# Mutating a nanobody against a Haliotis stress protein

The surface this nanobody covers is a stretch of helix, a neighboring strand and the loop joining them. It belongs to a PHOS32-like universal stress protein from Haliotis, and the sequence used may be just one domain. Every structure and change in binding described here is a computer prediction, not an experimental observation.

Target: MAEKSATSGSRVVVVALDGSEFSQNAFNWYKEHIYRPDDFVIAVHSPEYHHCLNAGHERPDIKQVVDQMEQEQQKKNKMLEGFSALLSDAGMTGKVKSVIGNPGEVIVRIADEENASMIITGARGIGKIRRTLLGSVSDYIVHHSHVPVTVCRR

Starting nanobody: QVQLQESGGGLVQAGGSLRLSCAASGRTFSIAAMGWFRQAPGKEREFVAAVFLSGGHTYYADSVKGRFTISRDNAKNTVFLQMNSLKPEDTAVYYCAGISEYYTEFRESFMDYWGKGTQVTVSS

Here is the predicted structure of the unmutated complex.
């Protein structure tokens, strides 16, 4: 008799991961300073599937579009597997989710859907360093989250 | 819909080897990992081994580490379980299972797809 929900009775923690050094530092800080062994960790990545039908051709080739979609899916799957291995190597129970959309909105929505107790995020993501304290994703999360947010500033 | 079909079960003497296969058909693109569970008579079904299909990360129950090897052939949507140094305690129905999400562990309750099972009997 198998239970469908792995999150029942556990503290659920959403961690925003985008492959950047900032998100890795946020994960490591969570692991060292906040993490509890009974936490159920949900690593969330929100990729943008930009386009497959217009791969720089004026007349898209159906075979070429299909091949590109398969390559994008394969890259995503290897990344998700890598994030899962990261959590598993840390001894954590959880899962990795990849949801297309605006990253801040996706992360807040998943936290609500999964009844998360908190969100862990880096202050910045992939891209150049800005002079502000928060990048656009973390700024959105802080303003819209219904649960505590930890922003790791490094 | 995903369908899983096991093959390769049978009777083998203790110390022997057996190779199980599991072929997936249907909407296989949604499968993140495939693996094996087993159920001995009068016991709960337990995890044996699993492999993530994209990067090939493998996971094993402690009771089978070093004796069993899971592998994959993505071109055929098939995973294999090579079982060496078999013991009578390995006697069970072996079930192929598949999962669509990237969990960090392989609990029975996380699995989305199940095969019908194949009997492995190890005689002393």
């Amino acid at each position: 008799m198998a239970e469908k929900s792995a999150t029942s009775g556990s503290r659920v923690v959403v961690v925003a991961l985008d492959g950047s050094e900032f998100s890795q530092n946020a994960f490591n800080w969570y692991k060292e300073h906040i993490y509890r062994p009974d936490d159920f960790v949900i690593a969330v990545h929100s990729p943008e599937y930009h386009h497959c039908l217009n791969a720089g051709h004026e007349r898209p080739d159906i075979k070429q579009v299909v091949d590109q979609m398969e390559q994008e899916q394969q890259k995503k799957n290897k990344m998700l597997e890598g994030f899962s291995a990261l959590l598993s190597d840390a001894g954590m129970t959880g899962k990795v989710k990849s949801v297309i959309g605006n990253p801040g909105e996706v992360i807040v929505r998943i936290a609500d859907e999964e009844n998360a107790s908190m969100i862990i995020t880096g202050a910045r993501g992939i891209g150049k360093i800005r002079r502000t304290l928060l990048g656009s994703v973390s700024d959105y999360i802080v303003h819209h989250s219904h649960v505590p947010v930890t922003v790791c500033r490094r | 819909q995903v369908q899983l079909q096991e093959s390769g079960g049978g009777l083998v003497q203790a110390g022997g080897s057996l190779r199980l296969s599991c072929a997936a058909s249907g909407r296989t693109f949604s499968i993140a990992a495939m693996g094996w569970f087993r159920q001995a008579p009068g016991k709960e079904r337990e995890f044996v081994a699993a492999v993530f299909l994209s990067g090939g990360h493998t996971y094993y129950a402690d009771s089978v580490k070093g004796r069993f090897t899971i592998s994959r052939d993505n071109a055929k949507n098939t995973v294999f379980l090579q079982m060496n140094s078999l013991k009578p305690e390995d006697t069970a129905v072996y079930y192929c299972a598949g999962i669509s999400e990237y969990y960090t562990e392989f609990r029975e309750s996380f699995m989305d797809y199940w095969g019908k099972g194949t009997q492995v009997t190890v005689s002393s």

Residues are numbered sequentially along each chain, without an antibody numbering scheme. The nanobody's CDR2 loop gathers around Glu81 on the target's helix, while CDR3 touches both helix and strand. Each mutant is built on, and compared with, the working design, meaning the best so far. Mutations are always in the nanobody.

## E105K and F110Y

What comes of reversing a charge and adding a hydroxyl in CDR3? Glu105 only grazes the target's Thr93, and Phe110 has no lasting contact.

The mutant ranks higher and becomes the working design. Lys105 rests against Thr93, Tyr110 brushes the target's Phe40, and the nanobody's Tyr102 now packs against target Val96. Lysine's longer chain may reach Thr93 more easily, but neither mutation can be credited separately.

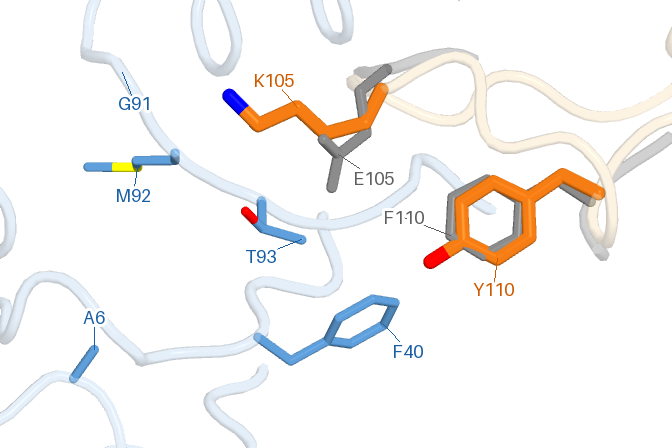
E105K and F110Y near the target's Phe40 and Thr93, with old side chains gray, new ones orange and target residues blue. Only one of the repeated predictions is pictured each time, with dashes for its possible hydrogen bonds; the text counts only contacts that most of the models share.

## T104S

Does one methyl group matter? Thr104 in CDR3 lies against the target's Leu87, Ser88 and Gly94, and hydrogen-bonds to the backbone of Met92 and Gly94.

Predicted affinity rises, and T104S is carried forward. Serine keeps those hydrogen bonds, stops packing on Gly94 and adds a bond from its backbone to Ser88. Elsewhere, the nanobody's Phe52 meets target Ser84, and its Arg107 bonds to Thr93. The smaller residue probably settles better into a tight space.

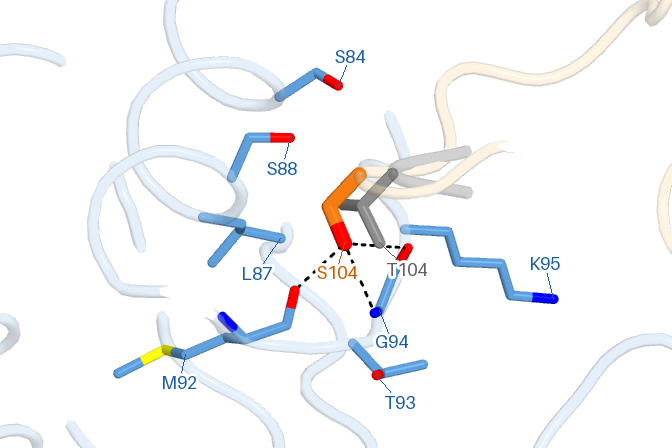
T104S with the target's Leu87, Ser88, Met92 and Gly94.

## Y102W and R107P

How do a larger ring and a proline fare in CDR3? Tyr102 covers the target's Leu80, Glu81 and Val96, pairing backbones with Val96, while Arg107 hydrogen-bonds to Thr93.

The calculation disfavors this pair. Trp102 retains tyrosine's contacts and also reaches target Asn77, whereas Pro107 loses touch with Thr93. The ring may fit less well, or proline may constrain the loop.

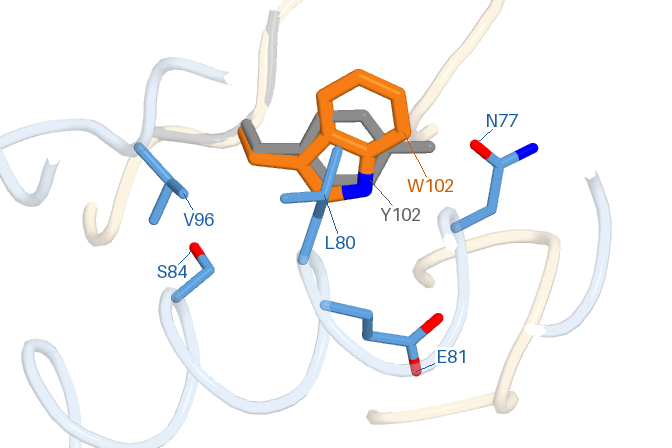
Y102W beside the target's Asn77, Leu80, Glu81 and Val96.

## Y102S

Can a small polar residue stand in for that ring? This mutation changes only Tyr102, which spans the target's Leu80, Glu81 and Val96.

Predicted affinity falls sharply. Ser102 preserves the backbone bond to Val96 but none of the packing, so covering this partly hydrophobic patch appears to matter greatly.

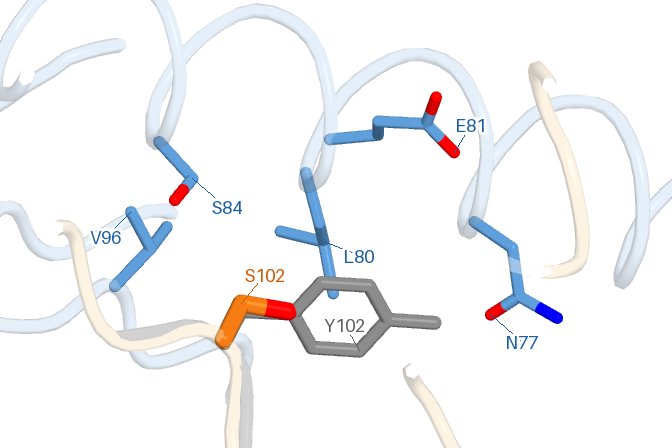
Y102S facing the target's Leu80, Glu81 and Val96.

## Y103W and S104G

What if one CDR3 residue grows while its neighbor shrinks? Tyr103 lies against the target's Lys4, Phe40 and Lys95, and its backbone bonds to Ser84. Ser104 nestles by Leu87 and Ser88, bonding to Ser88, Met92 and Gly94.

This mutant is inferior by the score. Trp103 reproduces tyrosine's contacts, but Gly104 keeps only the backbone bond to Gly94. Losing serine's hydroxyl and packing is a plausible cause, though tryptophan may contribute.

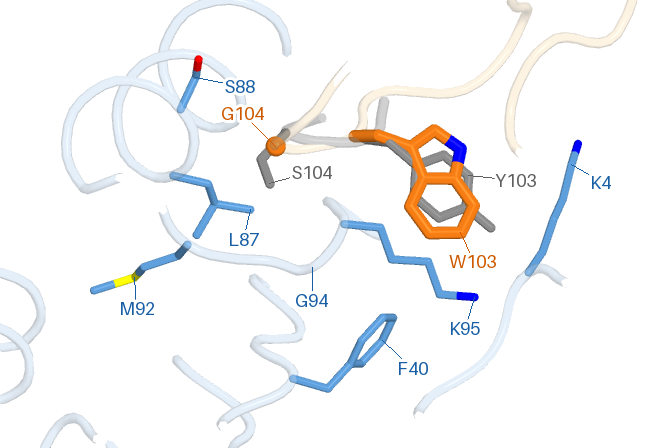
Y103W and S104G among the target's Lys4, Phe40, Leu87, Gly94 and Lys95.

## F29S

Does an aromatic residue in CDR1 play a part? Phe29 makes no sustained contact with the target.

The ranking is essentially unchanged, so the working design stays. Ser29 makes no steady contact either, which probably explains the indifference.

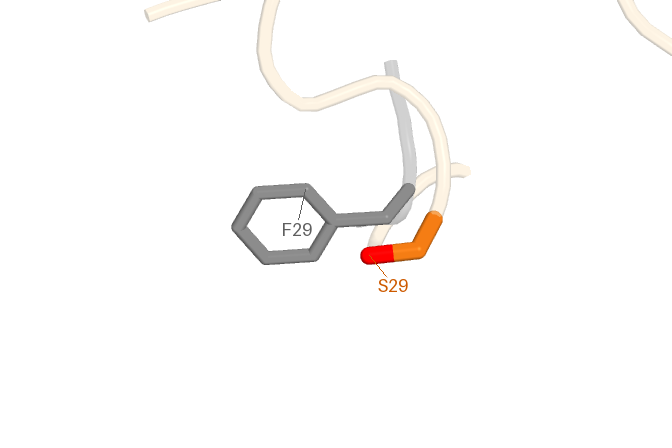
F29S, with no target residue near enough to draw.

## G55A

Is there room for a methyl group in CDR2? Gly55 hydrogen-bonds through its backbone to the target's Glu81.

Predicted affinity holds about level, and glycine stays. Ala55 keeps the bond and leans on Glu81, while the nanobody's Phe52 loses contact with Ser84. A methyl seems to fit without offering a net benefit.

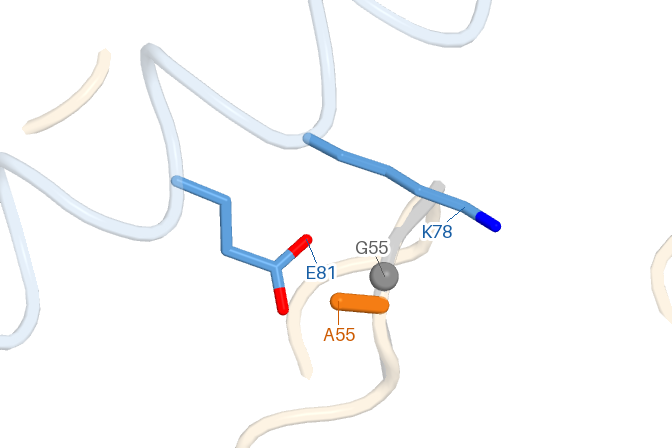
G55A near the target's Lys78 and Glu81.

## H57T and S109E

What happens when both loops change? His57 in CDR2 hydrogen-bonds to the target's Glu81 and packs against it and Ala85. Ser109 in CDR3 just skims target Lys4.

The calculation has no real preference, and neither mutation is kept. Thr57 holds the hydrogen bond without the packing, Glu109 finds no steady partner, and the nanobody's Glu101 forms a salt bridge with target Lys95. These changes may be minor or may cancel.

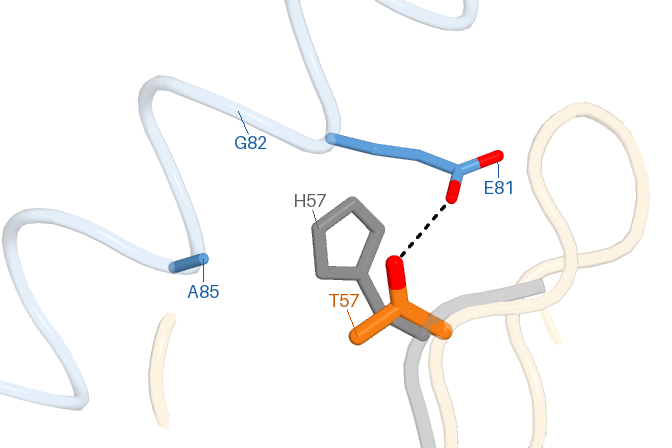
H57T alongside the target's Glu81, Gly82 and Ala85.

## S104N

Can an amide replace a hydroxyl? Ser104 sits against the target's Leu87 and Ser88, with hydrogen bonds to Ser88 and the backbone of Met92 and Gly94.

The mutant ranks far lower. Asn104 keeps those bonds and even adds one to Ser88, but its packing shifts from Ser88 to Thr93, and the nanobody's Lys105 and Arg107 both lose their bonds to Thr93. The bulkier side chain probably crowds the site, a cost that an extra hydrogen bond does not repay.

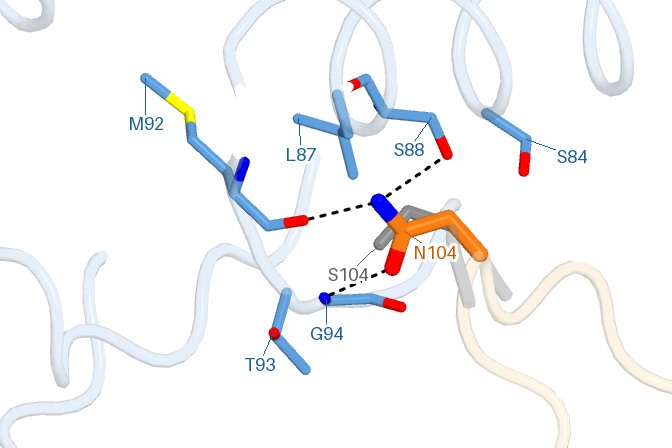
S104N among the target's Leu87, Ser88, Met92, Thr93 and Gly94.

## D112G

How much is a salt bridge worth? Asp112 in CDR3 forms one with the target's Lys4.

Predicted affinity hardly moves, and aspartate remains. Gly112 has no lasting contact, and the nanobody's Ser54 also drops its backbone bond to Glu81. Lys4 lies in a loop near the chain's start, where a charge pair may be too exposed and mobile to contribute much.

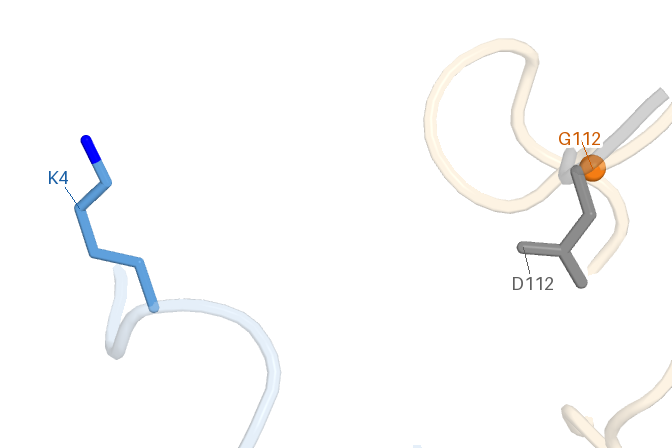
D112G and the target's Lys4.

## Y110L

Does position 110 need a ring? In the working design, Tyr110 bonds through its backbone to the target's Lys4.

The two designs rank about equally, so tyrosine stays. Leu110 makes no steady contact, and the nanobody's Arg107 releases Thr93, suggesting that neither bond carries much weight.

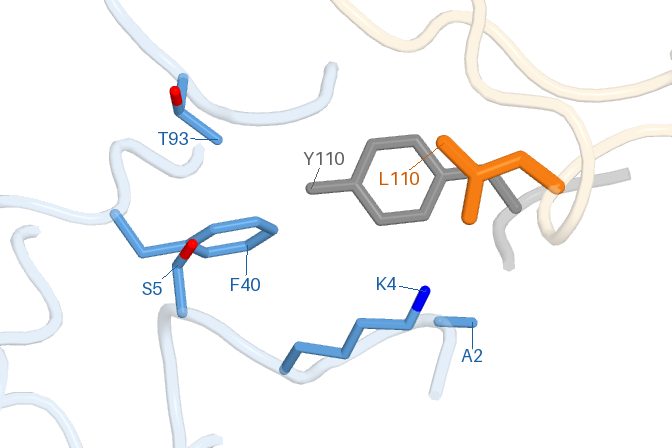
Y110L near the target's Lys4, Phe40 and Thr93.

## S54H and S104R

Can two serines give way to larger residues? Ser54 in CDR2 touches and hydrogen-bonds to the target's Asn77, and its backbone bonds to Glu81. Ser104 fits between the helix at Leu87 and Ser88 and the backbone of Met92 and Gly94.

The calculation strongly disfavors the mutant. It cannot be placed reliably on the target, leaving no contacts to interpret. Arginine probably overfills the space that asparagine seemed to crowd, although His54 may share the blame.

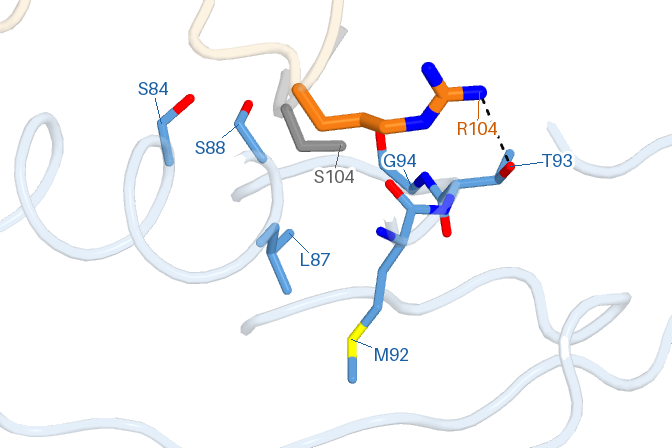
S104R with the target's Leu87, Ser88, Met92 and Gly94.

## G55N

What does a polar side chain do beside the target's Glu81? Gly55 reaches that glutamate through its backbone alone.

Predicted affinity falls. Asn55 keeps the backbone bond and adds packing and a side-chain bond to Glu81, which also gains a bond from the nanobody's Ser54. However, Gly56 and His57 in the same loop lose their hold on it. Unlike alanine, asparagine seems to disturb how CDR2 cradles the glutamate.

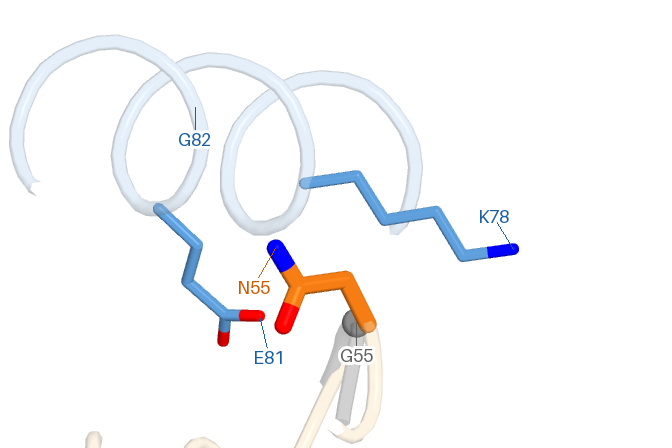
G55N next to the target's Lys78, Glu81 and Gly82.

## S54A and Y102D

What follows from removing a hydroxyl and trading a ring for an acid? Ser54 bonds to the target's Asn77 and Glu81, and Tyr102 lies across Leu80, Glu81 and Val96.

By the score this mutant is greatly inferior, and its position on the target is uncertain. Aspartate likely forfeits the ring's packing, as serine did, while bringing negative charge close to Glu81. The effect of S54A cannot be separated out.

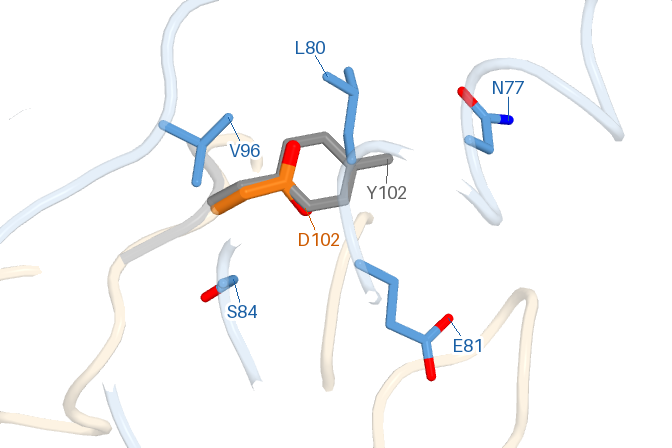
Y102D by the target's Leu80, Glu81 and Val96.

## Y110Q

Would a flexible amide suit position 110? Tyr110's link to the target is its backbone bond to Lys4.

Predicted affinity stays much the same, and the mutation is set aside. Like leucine, Gln110 has no stable contact, and the nanobody's Arg107 again lets go of Thr93. Polarity seems to matter little here.

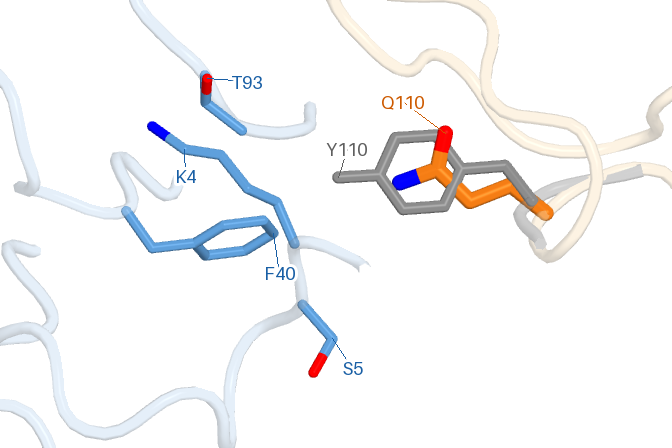
Y110Q near the target's Lys4, Phe40 and Thr93.

## Y110H

What about a smaller ring? Histidine replaces Tyr110, whose backbone reaches the target's Lys4.

The calculation treats the two as near equals, leaving the working design unchanged. His110 holds no steady contact, and the bond from the nanobody's Arg107 to Thr93 disappears once more. This position appears peripheral.

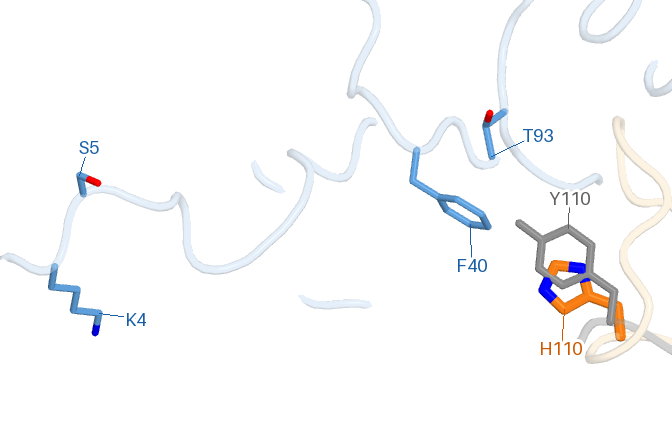
Y110H with the target's Lys4, Phe40 and Thr93.

## The resulting design

The best design carries T104S, E105K and F110Y. It ranks far higher than the starting nanobody, and its interface is predicted with confidence.

Final nanobody: QVQLQESGGGLVQAGGSLRLSCAASGRTFSIAAMGWFRQAPGKEREFVAAVFLSGGHTYYADSVKGRFTISRDNAKNTVFLQMNSLKPEDTAVYYCAGISEYYSKFRESYMDYWGKGTQVTVSS

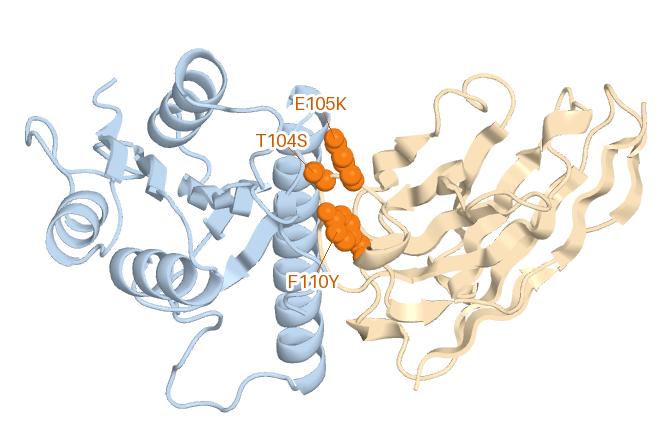
The whole final complex, with the target pale blue, the nanobody pale orange and side chains that differ from the start as orange spheres.

## What this target wants

The predictions favor a CDR3 that bridges helix and strand, pairing backbones with the target's Gly94 and Val96. Nanobody position 102 does best with tyrosine over Leu80, Glu81 and Val96, and poorly with a small polar residue. Position 104 prefers a compact hydroxyl side chain that reaches the target's backbone, with serine ahead of threonine. Between them, Tyr103 lies against target Phe40 and Lys95, while Lys105, favored together with Tyr110, meets Thr93.

In CDR2, the calculation favors an undisturbed loop around the target's Glu81, with glycine or alanine at 55. Nanobody positions 29, 110 and 112 tolerate the replacements tried. The changes to avoid, on these predictions, are stripping the ring from 102, adding bulk at 104, and gaining a hydrogen bond at the expense of neighboring contacts.